Side-chain swaps in a minibinder against an archaeal HAD family phosphatase

The target was a HAD family phosphatase, or possibly one domain of it, from a Candidatus Bathyarchaeota archaeon. The site combined an exposed strand with neighboring helices and loops, mixing greasy and charged side chains.

Target sequence: MSLKRVKAVIFDFDGTLVDTVRPLAEAWARAASMLGISIKPDEIEKYVGLAGPEISLKITGGDEAKAAELRRLKDQVYESEYVPRMRLFDDVKSSLSLLRNNGIKTGVASSQTSRRLKQYLLNLGILNMFDVLVGSDVVARRKPEPDVFLKAAELLRVKPEECFAIGDTCFDYESASKAGMRFILVSRRGNKCDGAEFIVGSLSEAVSIVIANSSNLKDSP

Starting 64-residue binder: MTVEEFKKEIEKIKEDLIELGNSNAVISARRTVEDEDGKEHELLVFIEYSKEKKKFTNVKVEEV

Predicted starting complex, target first:
């Protein structure tokens, strides 16, 4: 395999940078209950990582009208009750700084809409630490299709093979694989993805792998 | 990149946002741009489009 020097990292957002998997699942479950749908957050957690349209259709069994109302209610609940307590994982800021200090570009490729993604990154104080952001609404196909990762690489002006993608779900792994990117799974909840090249427990560990692959002496300029 | 290349890229991003037609869609990109005196500027661009209003609601360039 060519050992092309890694030039960029493209991060997922929910569950990777922010501890939001359970909060999102709870917001969905509460919104579903308002519509008379009984579903537990534990079942919804396995869908977190997909975009809202996909999650809502799974919860409503394909009822598009109910899915649209469910999304509206979920957004209201999530924004009012969960977003004010949204927090970065502890190693995010230091990991981003280390990548910058090593000349590695960074982007975010998320199933969130681009407006929400921008606002969350701003409120968390890390918007200016990324070179690019891509939400699900600026591409034709959502995760697990590769489009968000490919768009991020395009905007970073790097080739997919010059990128690591970092995410916490197998949807991210599938999306990154289809994009032709190497992938690091940050297994926050003990999850695994069959075939994933790297599985780590923290962003600190993930970034160490990225940096080790950005200075391969055989291919160094 | 040159200032001219930067301006062309901004216009391409705007075309992409119009083509997708998403409400309040945002793209951002960081670029190093060389001015006519050879001085480099690190710029962060935010481009926001509203399908409801059918116009760009924010095209902002900040030096970082």
């Amino acid at each position: 395999m060519s050992l092309k020097r890694v030039k960029a990292v493209i991060f997922d957002f929910d569950g990777t940078l922010v501890d939001t998997v359970r909060p999102l699942a709870e917001a969905w479950a509460r919104a579903a209950s308002m519509l008379g749908i009984s579903i537990k957050p534990d079942e919804i957690e396995k869908y977190v990582g997909l975009a809202g349209p996909e999650i809502s259709l799974k919860i409503t069994g394909g009822d598009e009208a109910k899915a649209a109302e469910l999304r509206r209610l979920k957004d209201q609940v999530y924004e009012s009750e969960y977003v004010p307590r949204m927090r970065l994982f502890d190693d995010v800021k230091s990991s981003l700084s280390l990548l910058r200090n090593n000349g590695i570009k960074t982007g975010v490729a998320s199933s969130q809409t681009s407006r929400r993604l921008k606002q969350y990154l701003l409120n968390l104080g890390i918007l200016n630490m990324f070179d690019v952001l891509v939400g699900s609404d600026v591409v034709a196909r959502r995760k697990p299709e590769p489009d968000v990762f490919l768009k991020a690489a395009e905007l970073l002006r790097v080739k997919p093979e010059e990128c690591f993608a970092i995410g916490d779900t197998c949807f991210d792994y599938e999306s990154a694989s289809k994009a032709g990117m190497r992938f690091i799974l940050v297994s926050r909840r003990g999850n695994k993805c069959d075939g994933a090249e790297f599985i780590v427990g923290s962003l600190s560990e993930a970034v160490s792998i990225v940096i080790a692959n950005s200075s391969n002496l055989k291919d160094s300029p | 990149m040159t200032v001219e290349e930067f301006k062309k890229e901004i216009e391409k991003i705007k075309e992409d946002l119009i083509e997708l037609g998403n409400s309040n869609a945002v793209i951002s990109a960081r670029r190093t741009v060389e001015d006519e005196d050879g001085k480099e500027h690190e710029l962060l661009v935010f481009i926001e489009y509203s399908k409801e209003k059918k116009k760009f609601t924010n095209v902002k360039v900040e030096e970082v």

All structures and binding outcomes here were predictions, with no experimental measurements behind them.

At the start, the binder's first strand lay along target Leu133 and Asp131, its first helix faced Val138, Val139, Lys151, Leu155 and Arg157, and its second strand reached Lys118, Leu127 and Asn128. Each trial was made from, and compared with, the best design so far, called the working design. Swaps always name binder residues.

In trial 1, Ala25Gly was expected to leave the complex about as strong as before. Alanine in the first strand only grazed target Ser114, Asp137 and Val138, and glycine did much the same, so the methyl group apparently contributed little. Ala25 stayed.

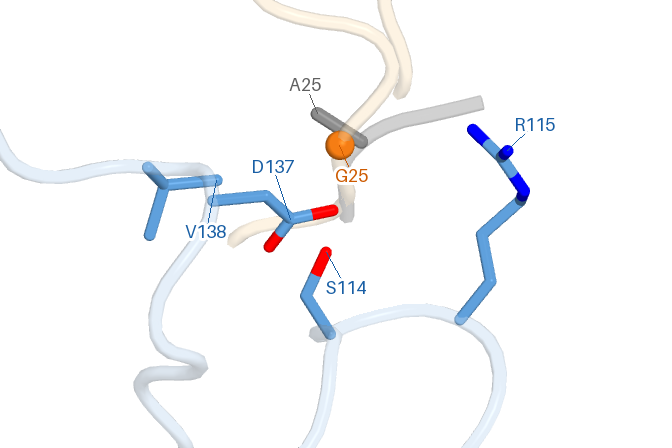
Ala25Gly near target Ser114, Arg115, Asp137 and Val138, with the old side chain gray, the new one orange and target residues blue. Dashes in these pictures mark polar contacts in a single prediction; the text follows the consensus of the predictions, so the two can differ.

For trial 2, Arg31Tyr, predicted binding was weaker. Arginine in the first strand had hydrogen-bonded to the backbone of target Leu155 and rested against Arg157. Losing that bond may have mattered in this setting, but the variant could not be placed reliably enough to tell. It was set aside.

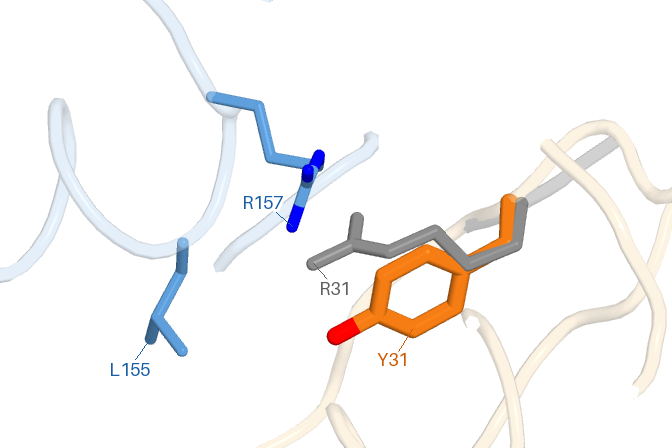
Arg31Tyr beside target Leu155 and Arg157.

After Asp16Asn + Phe46Tyr + Glu48Ala in trial 3, modelled binding fell sharply. The binder's helical Asp16 had formed a salt bridge with target Lys151, while on the second strand Glu48 paired with target Lys118 and Phe46 lay against Lys118 and Leu127. The swaps removed the acidic partners and added a hydroxyl to the ring. No dependable pose emerged, no single swap could be blamed, and none was kept.

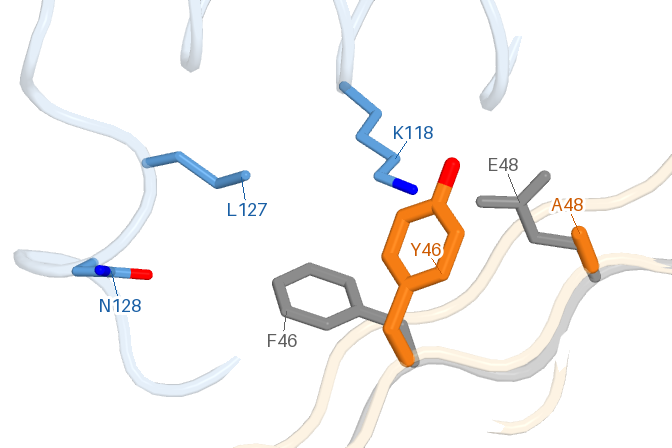
Phe46Tyr and Glu48Ala laid onto the earlier pose, near target Lys118, Leu127 and Asn128.

In trial 4, Asn24Gly was expected to strengthen the complex. Asparagine in the first strand had leaned on target Arg115, which glycine only brushed. Binder Glu48 now formed a salt bridge with Arg115, suggesting that removing the side chain let the charges meet, although binder Val26, Ser28 and Arg31 gave up some contacts. This became the working design.

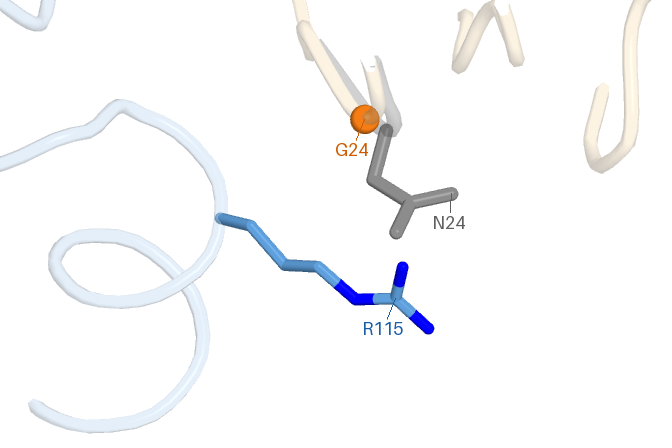
Asn24Gly beside target Arg115.

For trial 5, Lys12Arg + Leu17Phe + Ile27Leu, the prediction was weaker binding. In the binder's helix, Phe17 reached target Val138 more fully than leucine had, but Arg12 sat near the like charge of target Arg157. On the strand, Leu27 kept isoleucine's contact with Val138 but lost Leu155. Repulsion or poorer packing could have been responsible, and the set was dropped.

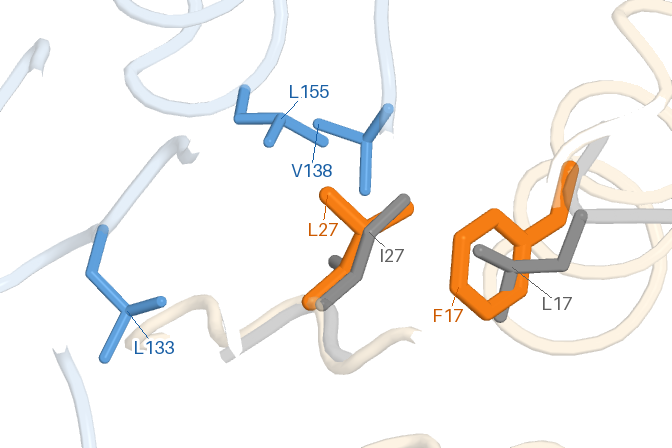
Ile27Leu and Leu17Phe near target Leu133, Val138 and Leu155.

With Ser28Tyr in trial 6, modelled binding moved upward. Serine had paired with target Leu133 through the backbone, whereas tyrosine packed against Val132 and Leu155. The strand also resettled: binder Ala25 gained backbone hydrogen bonds to target Ser114 and Asp137, and Ile27 traded Leu155 for Ser114. A broad ring probably covered this greasy surface better than a small polar side chain. Tyr28 joined the working design.

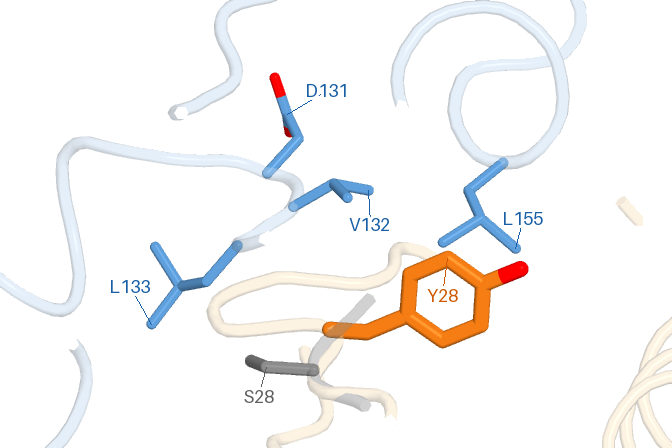
Ser28Tyr among target Asp131, Val132, Leu133 and Leu155.

In trial 7, Ile27Phe was expected to weaken the complex. Isoleucine had lain against target Ser114, Lys118 and Leu133, pairing with the Leu133 backbone. Phenylalanine met Leu155 instead, the binder shifted, and its Leu20 left target Val139 and Ala140. A branched side chain, well suited to strands, seemed to fit better than a ring, so Ile27 remained.

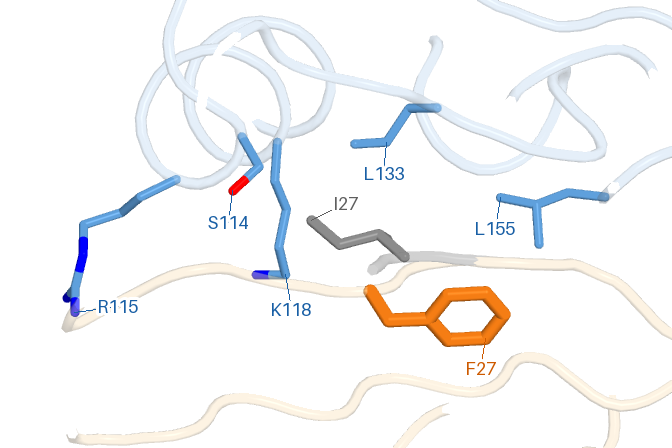
Ile27Phe near target Ser114, Arg115, Lys118, Leu133 and Leu155.

For trial 8, Glu9Leu + Asp16Gln + Ile27Arg, predicted binding was far weaker. Binder Glu9 had been only lightly touching target Leu155 and Arg157, and Asp16 sat near the like-charged Glu154. The swaps stripped both acids from the helix and put a positive charge where Ile27 had packed near target Lys118. The variant's placement was too uncertain to separate these effects, and it was discarded.

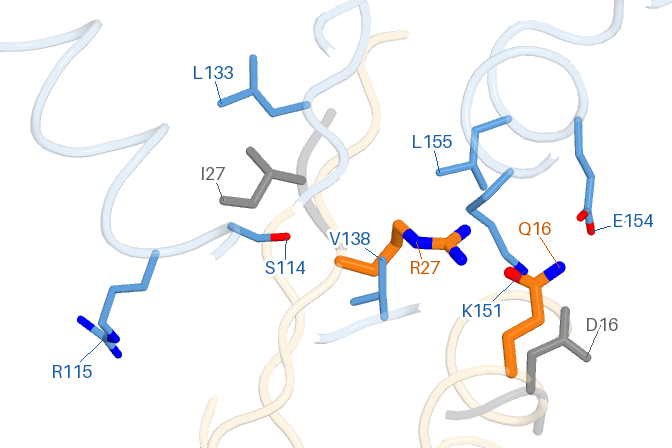
Ile27Arg and Asp16Gln laid onto the earlier pose, near target Ser114, Leu133, Lys151, Glu154 and Leu155.

After Arg30Gln in trial 9, modelled binding dropped steeply. Although close to target Arg100, this first-strand arginine had formed a salt bridge with Asp131 and backbone hydrogen bonds with Phe130 and Asp131. Shorter, neutral glutamine yielded no trustworthy pose, suggesting that arginine's charge or reach helped anchor the strand. Arg30 was retained.

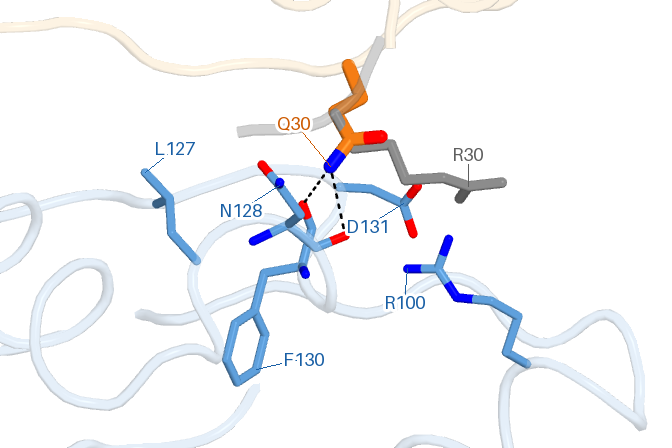
Arg30Gln near target Arg100, Asn128, Phe130 and Asp131.

In trial 10, Ser23Glu was expected to make little difference to the complex. The loop serine had skimmed target Asp137, and glutamate found no lasting partner. Backbone hydrogen bonds to target Ser114 and Asp137 passed from binder Ala25 to Val26 and Asn22, apparently an even exchange. The working design kept serine.

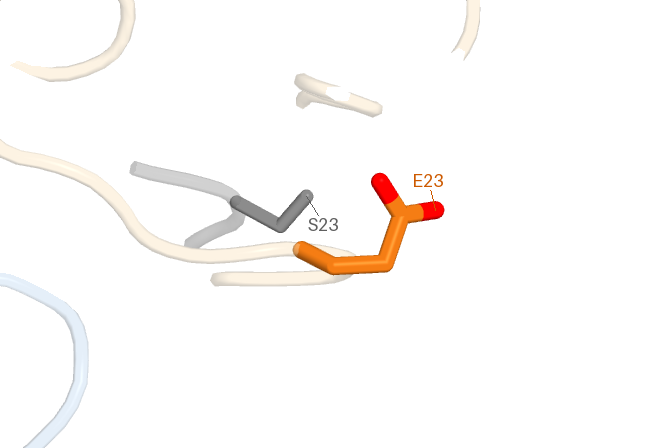
Ser23Glu, with no target residue close enough to be drawn.

For trial 11, Asn58Asp, predicted binding was essentially unchanged. Asparagine on the third strand lay at the fringe of target Arg115. Aspartate offered the opposite charge but made no steady contact, perhaps because it was too distant. The swap was not adopted.

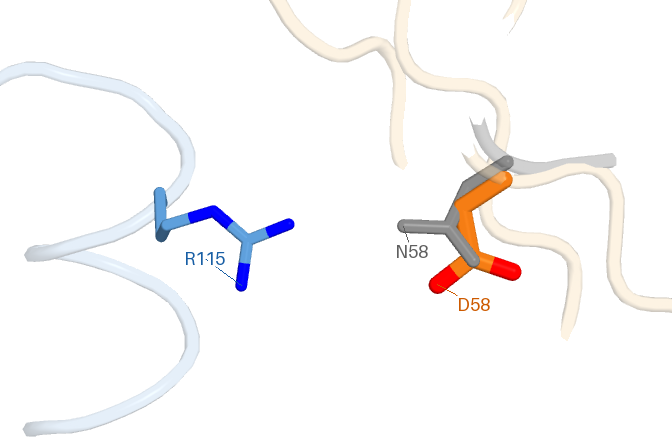
Asn58Asp near target Arg115.

With Gly24Phe + Ile27Met + Tyr28Trp in trial 12, modelled binding moved far downward. Phe24 leaned on target Arg115, Met27 lay against Val138 and Leu155, and Trp28 spread across Lys118, Leu127, Phe130, Val132 and Leu133. The binder shifted, and its Ala25 lost its backbone hydrogen bonds. The added bulk may have strained the fit, though the extensive new packing did not itself explain the decline. None was carried forward.

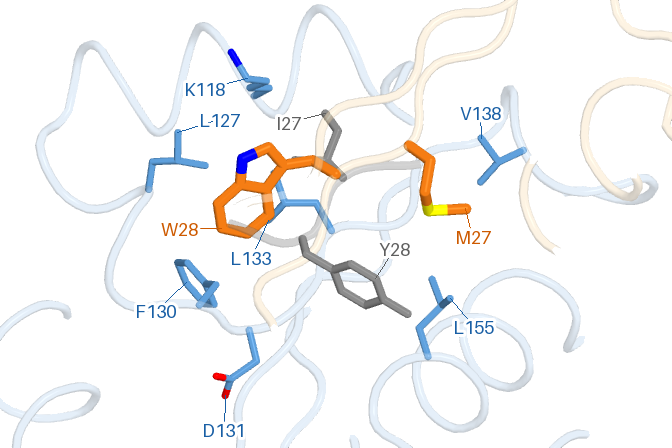
Tyr28Trp and Ile27Met near target Lys118, Leu127, Phe130, Leu133, Val138 and Leu155.

In trial 13, Leu20Val + Arg31Tyr + Glu62Leu was expected to strengthen the complex. Leucine in the helix had covered target Val138, Val139 and Ala140, while valine touched just Val139. Tyr31 gave up the hydrogen bond to the target's Leu155 backbone but packed against Arg157, replacing a like-charge encounter. Position 62 had no steady target contact in either form.

The binder moved, its Lys12 gaining a salt bridge with target Glu154 and its Asn22 pairing with the Asp137 backbone as Ala25 lost its hydrogen bonds. No swap could take sole credit. Arg31Tyr alone had lowered predicted binding in trial 2, so its effect probably depended on the surrounding sequence. The whole set entered the working design.

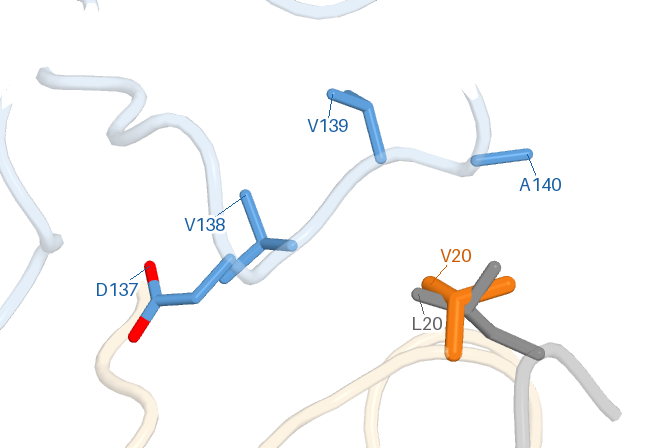
Leu20Val near target Asp137, Val138, Val139 and Ala140.

For trial 14, Tyr31His, the prediction was a loss of binding strength. Both rings rested on target Arg157, so the contacts did not explain the difference. Tyrosine's larger face may have suited the positive charge better in this pose, and it stayed.

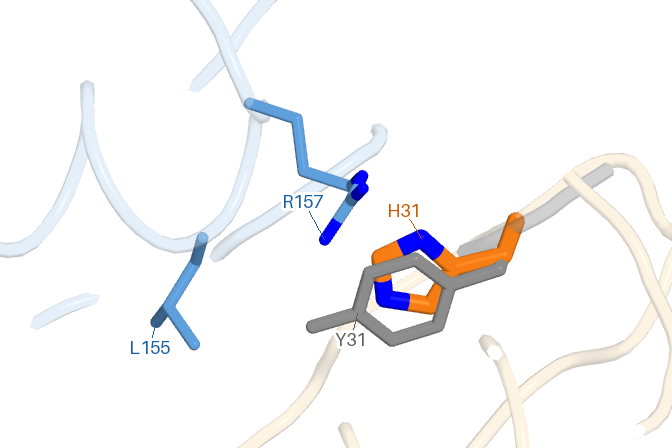
Tyr31His beside target Leu155 and Arg157.

After Tyr28Arg in trial 15, modelled binding went down. By now tyrosine lay across target Leu127, Asp131, Val132 and Leu133, hydrogen-bonding to the Leu127 and Leu133 backbones. Arginine kept those bonds and added others to Asn128 and the Phe130 backbone, but lost the packing on Asp131 and Val132. Extra hydrogen bonds apparently could not replace the ring's fit, and Tyr28 was kept.

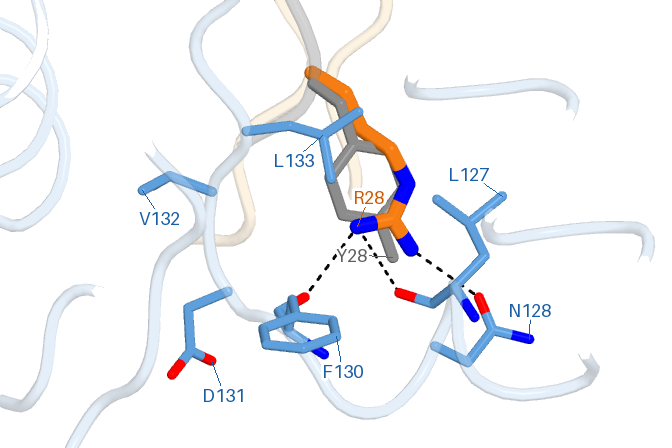
Tyr28Arg among target Leu127, Asn128, Phe130, Asp131, Val132 and Leu133.

In trial 16, Lys12Ala was expected to weaken the complex greatly. Lysine had reached from the helix to form a salt bridge with target Glu154, despite the nearby Lys151. Alanine made no stable contact, suggesting that the attraction had outweighed the repulsion. Lys12 remained.

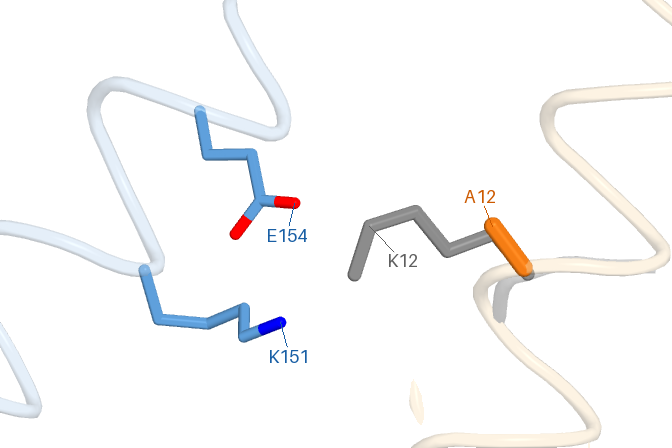
Lys12Ala near target Lys151 and Glu154.

For trial 17, Lys12Ser + Val20Ser + Val26Ala, predicted binding was much weaker. The swaps removed the partner of target Glu154, put a polar group where valine had met Val139, and trimmed a strand residue whose backbone had bonded to Ser114. No reliable pose was found. Given trial 16, losing the lysine might have been enough. The working design stood.

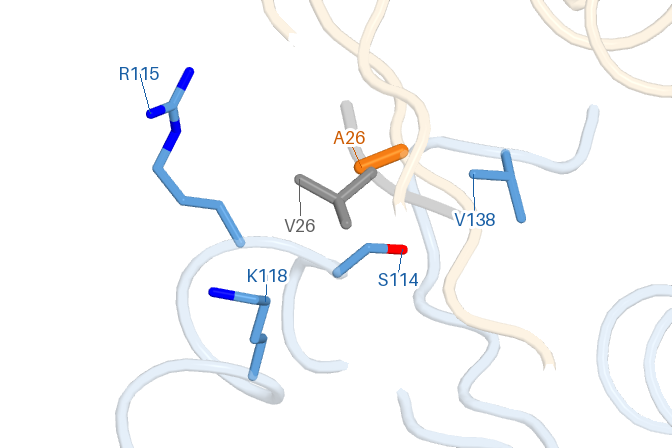
Val26Ala near target Ser114, Arg115, Lys118 and Val138.

With Glu9Lys + Ala25Leu + Glu48Lys in trial 18, modelled binding fell a long way. Binder Glu9 and Glu48 had formed salt bridges with target Arg157 and Arg115, and Ala25 had nestled against Asp137. Reversed charges would likely repel those arginines, and leucine might crowd the aspartate, but without a credible pose the causes stayed unresolved. These swaps were dropped.

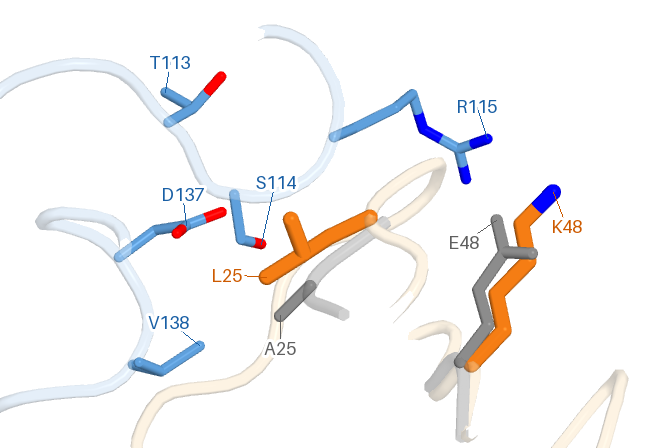
Ala25Leu and Glu48Lys laid onto the earlier pose, near target Ser114, Arg115, Asp137 and Val138.

The best design overall came from trial 13 and carried Leu20Val + Asn24Gly + Ser28Tyr + Arg31Tyr + Glu62Leu. It was predicted to bind far better than the start, with a confidently modelled interface.

Final sequence: MTVEEFKKEIEKIKEDLIEVGNSGAVIYARYTVEDEDGKEHELLVFIEYSKEKKKFTNVKVLEV

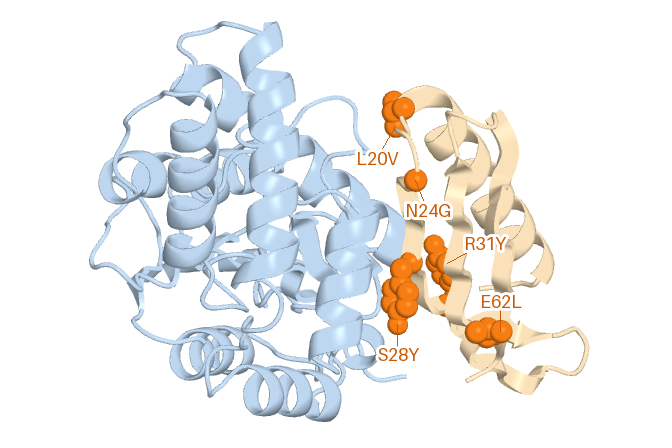
The final complex, with the target pale blue, the binder pale orange and side chains differing from the start as orange spheres.

The predictions favored a binder strand that paired with the target backbone at Asp131 and Leu133. Along it, they preferred glycine at binder position 24, branched isoleucine at 27 against target Val138 and Leu155, tyrosine at 28 over target Leu127 and Val132, and arginine at 30 beside target Asp131. Tyrosine at 31, against target Arg157, was favored only in the later setting that included Val20 and Leu62.

Around that strand, they favored complementary charges, most clearly binder Lys12 opposite target Glu154. Binder Glu9, Asp16 and Glu48 faced target Arg157, Lys151 and Arg115, although these acids were changed only in combinations. Binder positions 23 and 58 tolerated acids without predicted gain. The changes to avoid were a ring at 27, arginine at 28, glutamine at 30, histidine at 31 and loss of the lysine at 12, and, less certainly, adding bulk at several strand positions together or removing the acids that faced the target's positive charges.